Designing a nanobody against a UPF0122 protein

This site asks a binder to cover exposed hydrophobic side chains on helices while also satisfying nearby acidic ones, which are costly to take out of water without a partner. The target is UPF0122 protein CJ205_06865 from Dolosicoccus paucivorans.

Target: MKDSEVASVSLEKMVRLNQLYSFYASLLTDRQREIFRMYYAEDFSLGEIAETIGISRQGVRDSLKRSEEALEHYETHLQLSKRRSRRQMILSDMEDLITDDSPLYPLIKQLHQMDVE

Starting nanobody: QVQLVESGGGLVQTGDSLRLSCAASGRTFSISAMGWFRQAPGKERELVAAIILDDGVIYYADFAKGRFTISRDNAKNMLYLRMSSLKPEDTAVYYCAAQRFGSELLSPDDFNYWGQGTQVTVSS

Predicted complex (target, then binder):
Amino acid sequence: MKDSEVASVSLEKMVRLNQLYSFYASLLTDRQREIFRMYYAEDFSLGEIAETIGISRQGVRDSLKRSEEALEHYETHLQLSKRRSRRQMILSDMEDLITDDSPLYPLIKQLHQMDVE
Amino acid sequence: QVQLVESGGGLVQTGDSLRLSCAASGRTFSISAMGWFRQAPGKERELVAAIILDDGVIYYADFAKGRFTISRDNAKNMLYLRMSSLKPEDTAVYYCAAQRFGSELLSPDDFNYWGQGTQVTVSS
């Protein structure tokens, strides 16, 4: 479980940041990715990260804040997450209009898979 | 288009452990997340835990942290919830749920497919 600082972070914020990370991780530095994953994906406390990385707890917080701001900045300009969401909604609507034996079914399945791969 | 079937509920005593299972079938390729929700009498349905299928990230409600473990078997399309240190407050109908692509939140309104629910009753 995350430490007491995490208790104030809403589930919605965590879900959003992990979604943005899935699109933009390669635009972060190696150190930023390492700290982000330990905190948001692996449930390490700030103290555990600080000890592992060899910096202060405040340094960990600062790195997380910079990474979060960068991820939101990239999404503001590139909208990859928003566009995938729109695309998947359209594909889901198309899926609802067909039967499993439709010649469109395998194409819709392929398009869904492209967004996962 | 996706069918979800829960199992494993029952009557247990305070402090016991219980494992719930959920089998998913149908058009499972379009599912982006799976989770467990619960609903006690007279209360609203609330998230217990969820897992995002493409990256494996797991989310827990505060009451579940440290006591419950969600897991998935991708090959069998099975979702599990292991519940330990059960309390009378955990008494509820537990639902397996799945979210299709296009949804980005984990509230009950963001889940498209639901199982029938399985009753868990924790006696003192």

Numbering is sequential along each chain, not by an antibody scheme, and residues are the binder's unless labelled as the target's. Each mutant is built on the current lead, initially the starting nanobody. Structures and binding effects alike are a model's presumably reasonable guesses, not measurements.

1. The R27L/Y59L/R100K mutant's predicted grip on the target is far looser than before. In the lead, R27 in CDR1 forms salt bridges with target E95 and D100, Y59 in CDR2 covers target L11, M14 and V15, and R100 in CDR3 pairs with target D96. The mutant cannot be placed reliably, perhaps because the leucines supply neither charge nor an aromatic face.

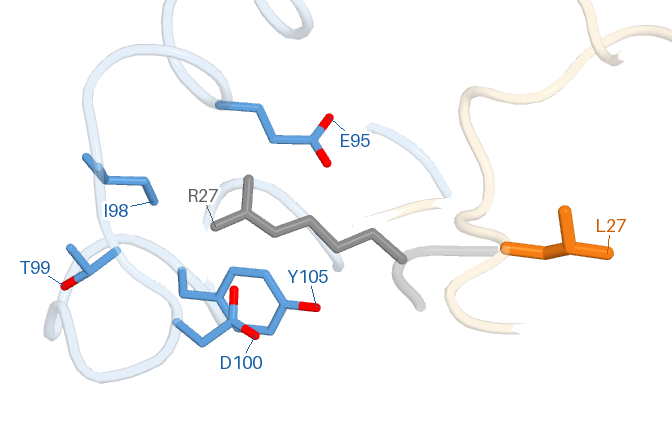
R27L laid onto the earlier pose near target E95 and D100, with the old side chain gray, the new orange and target residues blue. In every panel, a dashed line is a polar contact in that particular model; only those that persist from model to model count as bonds in the text.

2. Were the binder to take on Q99R/L106T, the expected result would be a large loss of binding. In CDR3, Q99 has no steady partner, while L106 rests against target L11 and V15. Threonine may cover these less well here, but no dependable pose emerges to show it.

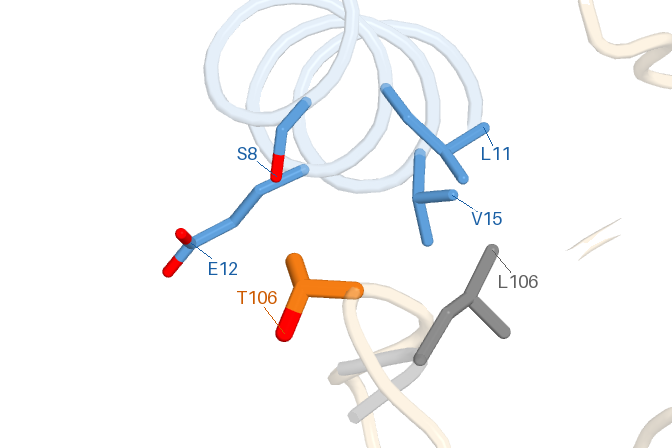
L106T near target L11, E12 and V15.

3. My guess from the modelling is that R27A/G102D greatly weakens binding. Alanine cannot reproduce R27's salt bridges or its hydrogen bonds to the backbone of target E95 and I98. Aspartate adds charge where G102 in CDR3 grazes target S85, Q88 and M89. The mutant's placement is uncertain.

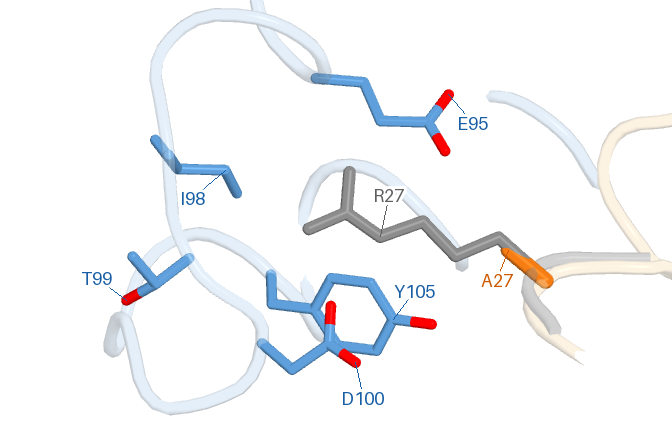
R27A on the earlier pose, near target E95, I98 and D100.

4. Relative to the current lead, Y59D/G102Y is predicted to bind far worse. An acid replaces the ring covering target L11, M14 and V15, while a bulky ring replaces glycine near target Q88. Buried charge and crowding are plausible costs, though the mutant has no trustworthy pose.

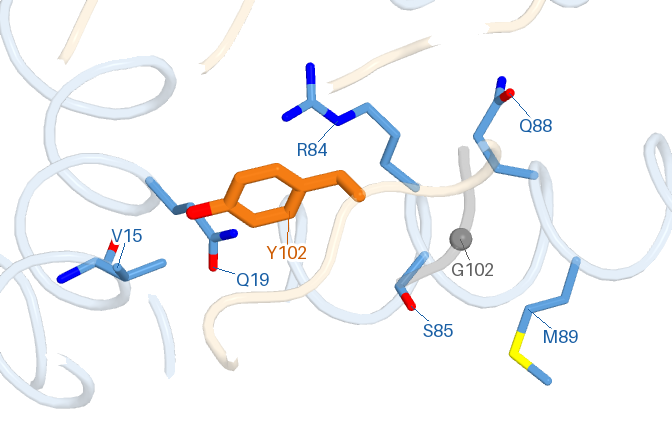
G102Y on the earlier pose, near target S85, Q88 and M89.

5. The R27K/R100S/E104Q mutant's computed grip is much looser, and its position is unresolved. Lysine keeps R27's charge but lacks its branched hydrogen-bonding group, and serine cannot replace R100's salt bridge with target D96. Glutamine neutralizes E104, a CDR3 residue that lies against target Q19 and hydrogen-bonds to target S85.

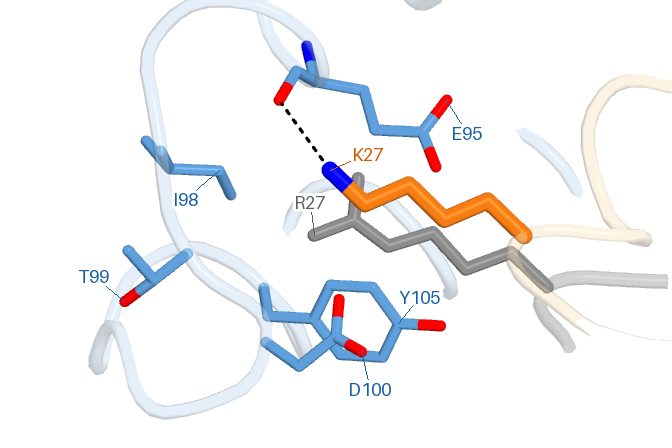
R27K near target E95, I98 and D100.

6. Were the binder to adopt S30D/G102S/E104L, predicted binding would fall sharply. S30 in CDR1 skims target E95, which might repel aspartate. Serine adds bulk at G102, and leucine cannot make E104's side-chain hydrogen bond to target S85. No reliable pose separates these possibilities.

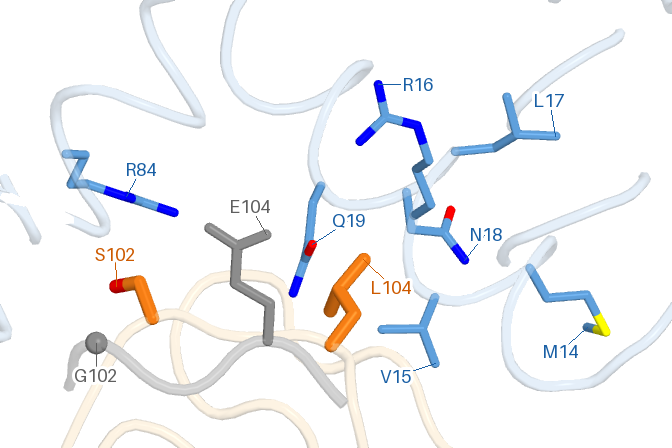
E104L and G102S on the earlier pose, near target R16, Q19 and R84.

7. I expect R27L/Y59I/R100H to weaken binding severely. These are the positions changed in mutant 1, and again the binder finds no convincing placement. Isoleucine lacks Y59's hydroxyl for target N18, while leucine and mostly neutral histidine seem poor partners for the target's acids.

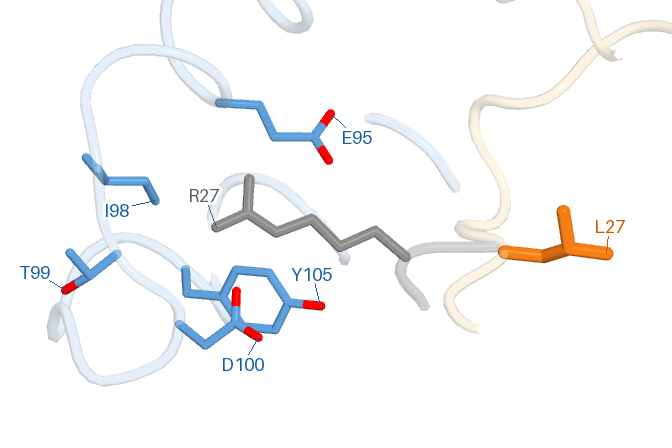
R27L on the earlier pose, near target E95, D100 and Y105.

8. Relative to the current lead, F101L/L106V binds worse in the prediction. F101 in CDR3 lies against target Q88, H112 and V116, its backbone bonded to target S92; leucine meets only target Q88 and M89. V106 keeps target L11 but trades target V15 for E12, and E104 stops packing against target Q19. The smaller side chains may fill this surface less well.

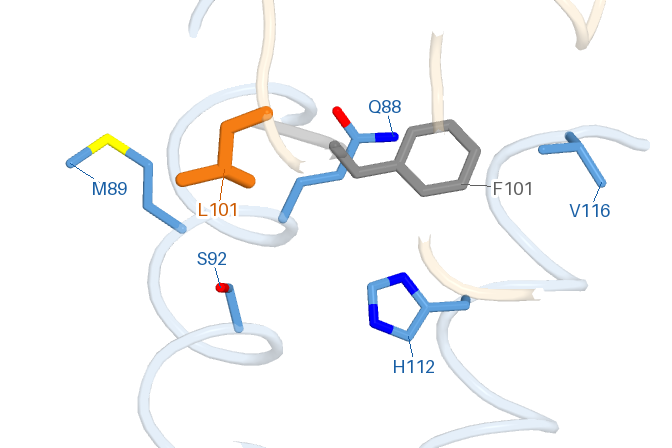
F101L near target Q88, M89, H112 and V116.

9. The I58P/Q99R/P108D mutant's modelled grip is tighter than before, and it becomes the current lead. None of the replaced residues has a steady target contact, and of the new ones only P58 in CDR2 grazes target A41. F101 and E104 even lose packing against target V116 and Q19, respectively. The contacts do not explain the gain; moving prolines may alter loop shape.

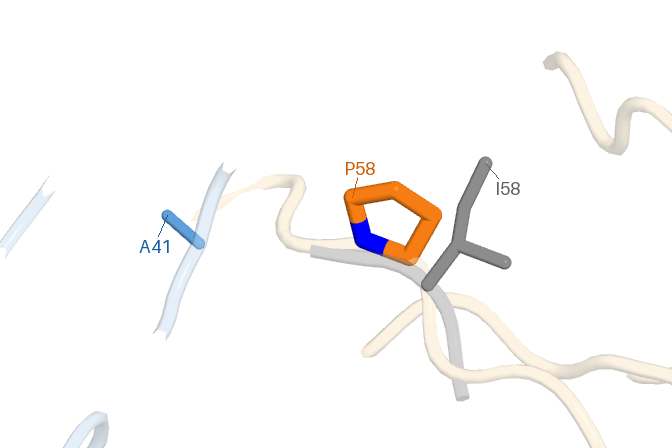
I58P near target A41.

10. Were the binder to take on A33V/F101S/L106T, predicted binding would improve, so these changes are carried forward. V33 in CDR1 newly brushes target V15, S101 retains contact with target Q88, and T106 leaves target V15, just reaching target E12. The pose shifts: L47 and A50 settle against target L11, and I52 against target M14. This new hydrophobic packing may outweigh losing D54's salt bridge to target R84 and Y59's contacts with target V15 and N18. Both changes from mutant 2 are now in the lead, suggesting that their effect depends on context.

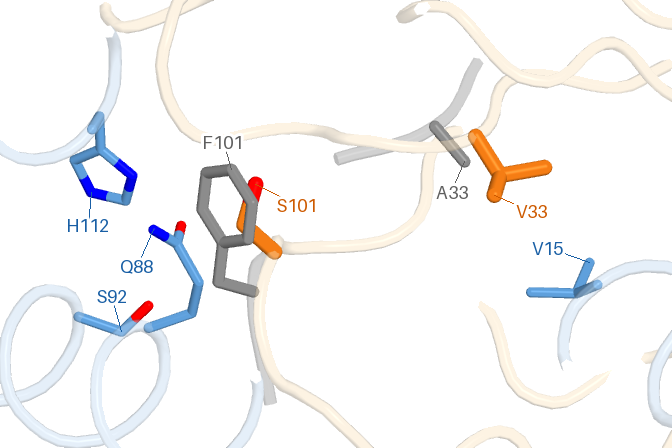
F101S and A33V with target V15, Q88, S92 and H112.

11. My prediction is that F29L/S103V/S107Y greatly weakens binding. F29 in CDR1 spans target E95, Y105, K109 and H112, whereas leucine reaches only target K109. In CDR3, position 103 still skims target M89, and position 107 loses its backbone hydrogen bond to target E12. R99 gains a salt bridge to target E12, but R100 loses its own to target E95. The missing F29 ring plausibly contributes.

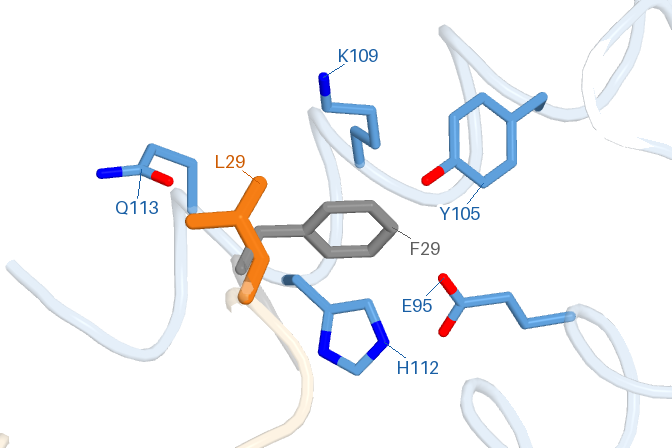
F29L near target E95, Y105, K109 and H112.

12. Relative to the current lead, D54S/F111M is expected to bind better, and takes its place. Both changes reduce packing to a light touch: position 54 in CDR2 on target V116, and position 111 in CDR3 on target L11. The benefit may be indirect, since E104 gains a salt bridge with target R16 and G102 a backbone hydrogen bond to target S85, although Y59 and D108 lose some contact with target L11.

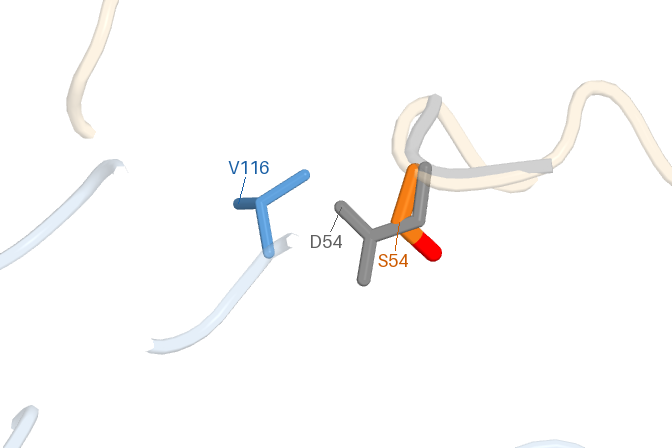
D54S near target V116.

13. The D55H/L105Y/D108E mutant's predicted grip is looser than before. Histidine in CDR2 loses D55's hydrogen bond to target N18. L105 in CDR3 fits against target L11, E12 and V15, but tyrosine, perhaps too bulky, only grazes target E12. E108 leans on target L11 instead of bonding to its backbone, and K65 loses its salt bridge with target D43.

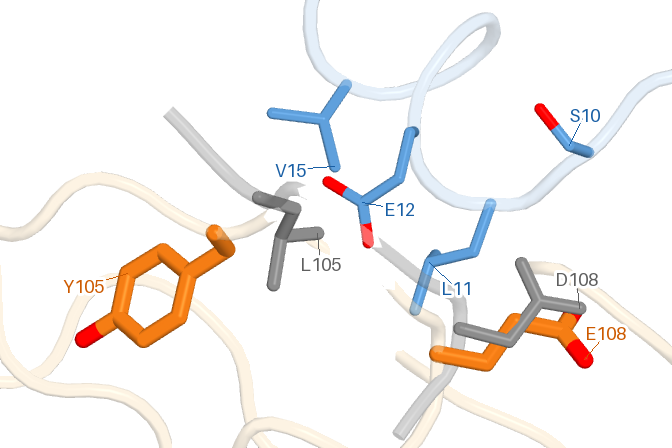
L105Y and D108E near target L11, E12 and V15.

14. Were the binder to adopt F29L/S30Y/I52E, the computed result would be a large loss of binding. Y30 packs broadly along the target helix from Q88 to E95 and hydrogen-bonds to target E95. However, L29 keeps only target H112, and E52 in CDR2 retains target V15 while losing target M14 and N18. The new contacts apparently cannot offset a lost ring and a charge on hydrophobic surface.

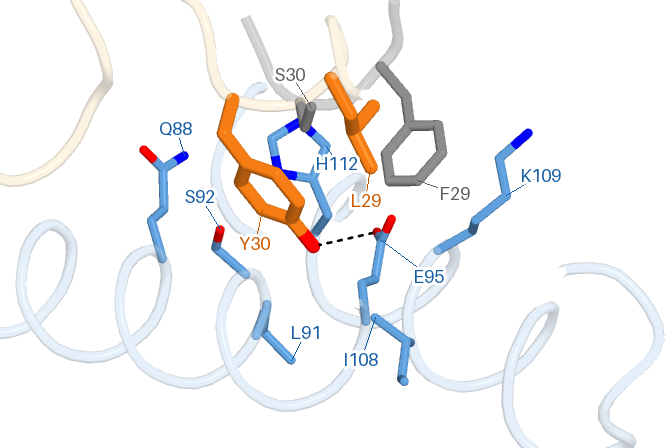
S30Y and F29L near target Q88, E95 and H112.

15. My guess from the modelling is that R27N/R100Y/M111W weakens binding drastically. Neutral residues replace the arginines that engage target E95, D96 and D100, and tryptophan adds bulk near target L11. Lost charge pairing is a likely cause, though the mutant's pose is too uncertain to tell.

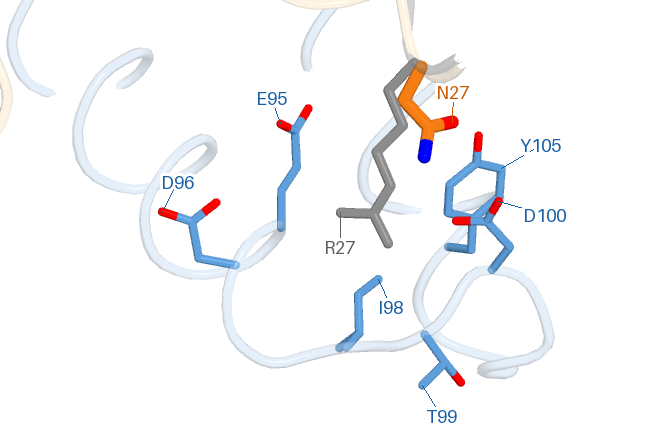
R27N on the earlier pose, near target E95, D96 and D100.

16. Relative to the current lead, D55T/Y59I/E104D is predicted to bind far worse. T55 preserves the hydrogen bond to target N18. I59 still meets target L11 and M14 but loses target V9 and S10, including tyrosine's hydrogen bond to the target backbone. D104 keeps the charge yet appears too short to reach target R16.

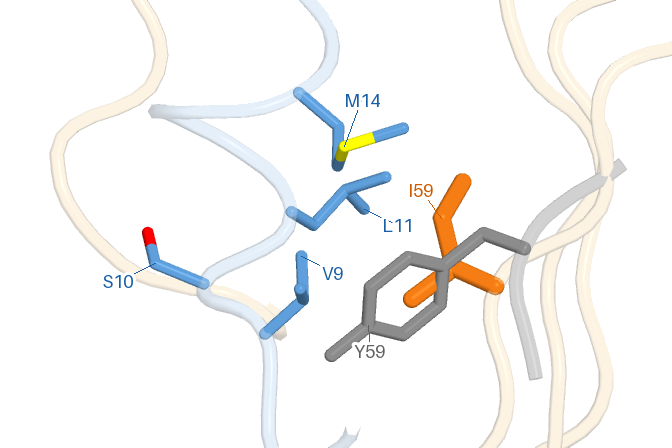
Y59I near target V9, S10, L11 and M14.

The best design overall is mutant 12, which carries A33V/D54S/I58P/Q99R/F101S/L106T/P108D/F111M. It is predicted to bind far better than the start, with a confidently modelled interface.

Final nanobody: QVQLVESGGGLVQTGDSLRLSCAASGRTFSISVMGWFRQAPGKERELVAAIILSDGVPYYADFAKGRFTISRDNAKNMLYLRMSSLKPEDTAVYYCAARRSGSELTSDDDMNYWGQGTQVTVSS

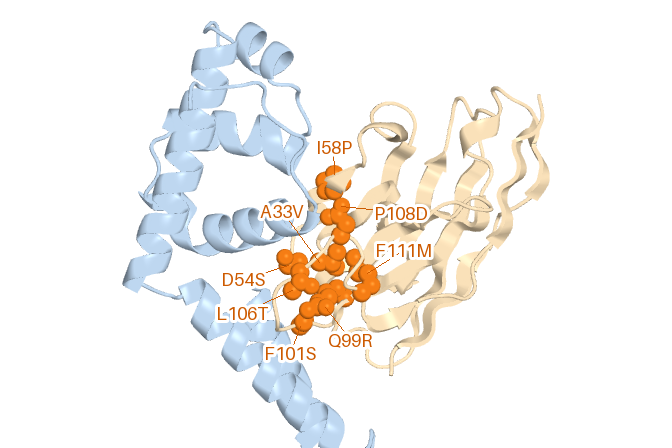
The final complex, with the target pale blue, the binder pale orange and side chains that differ from the start as orange spheres.

What does this target want? Every mutant combines changes, so lessons about single positions are inferences. The predictions favor arginines at binder positions 27 and 100, facing target E95, D96 and D100, and an aromatic ring at 29 against target Y105, K109 and H112. Over target L11, M14 and V15 they favor hydrophobic cover from L47, A50, I52, V57, Y59 and L105. Around this, they favor glutamate at 104 for target R16, a small hydrogen-bonding residue at 55 for target N18, and lysine at 65 for target D43. They argue against replacing those arginines, swapping the rings at 29 and 59 for aliphatic side chains, shortening E104, or putting acids at 52 or 59 on the hydrophobic patch.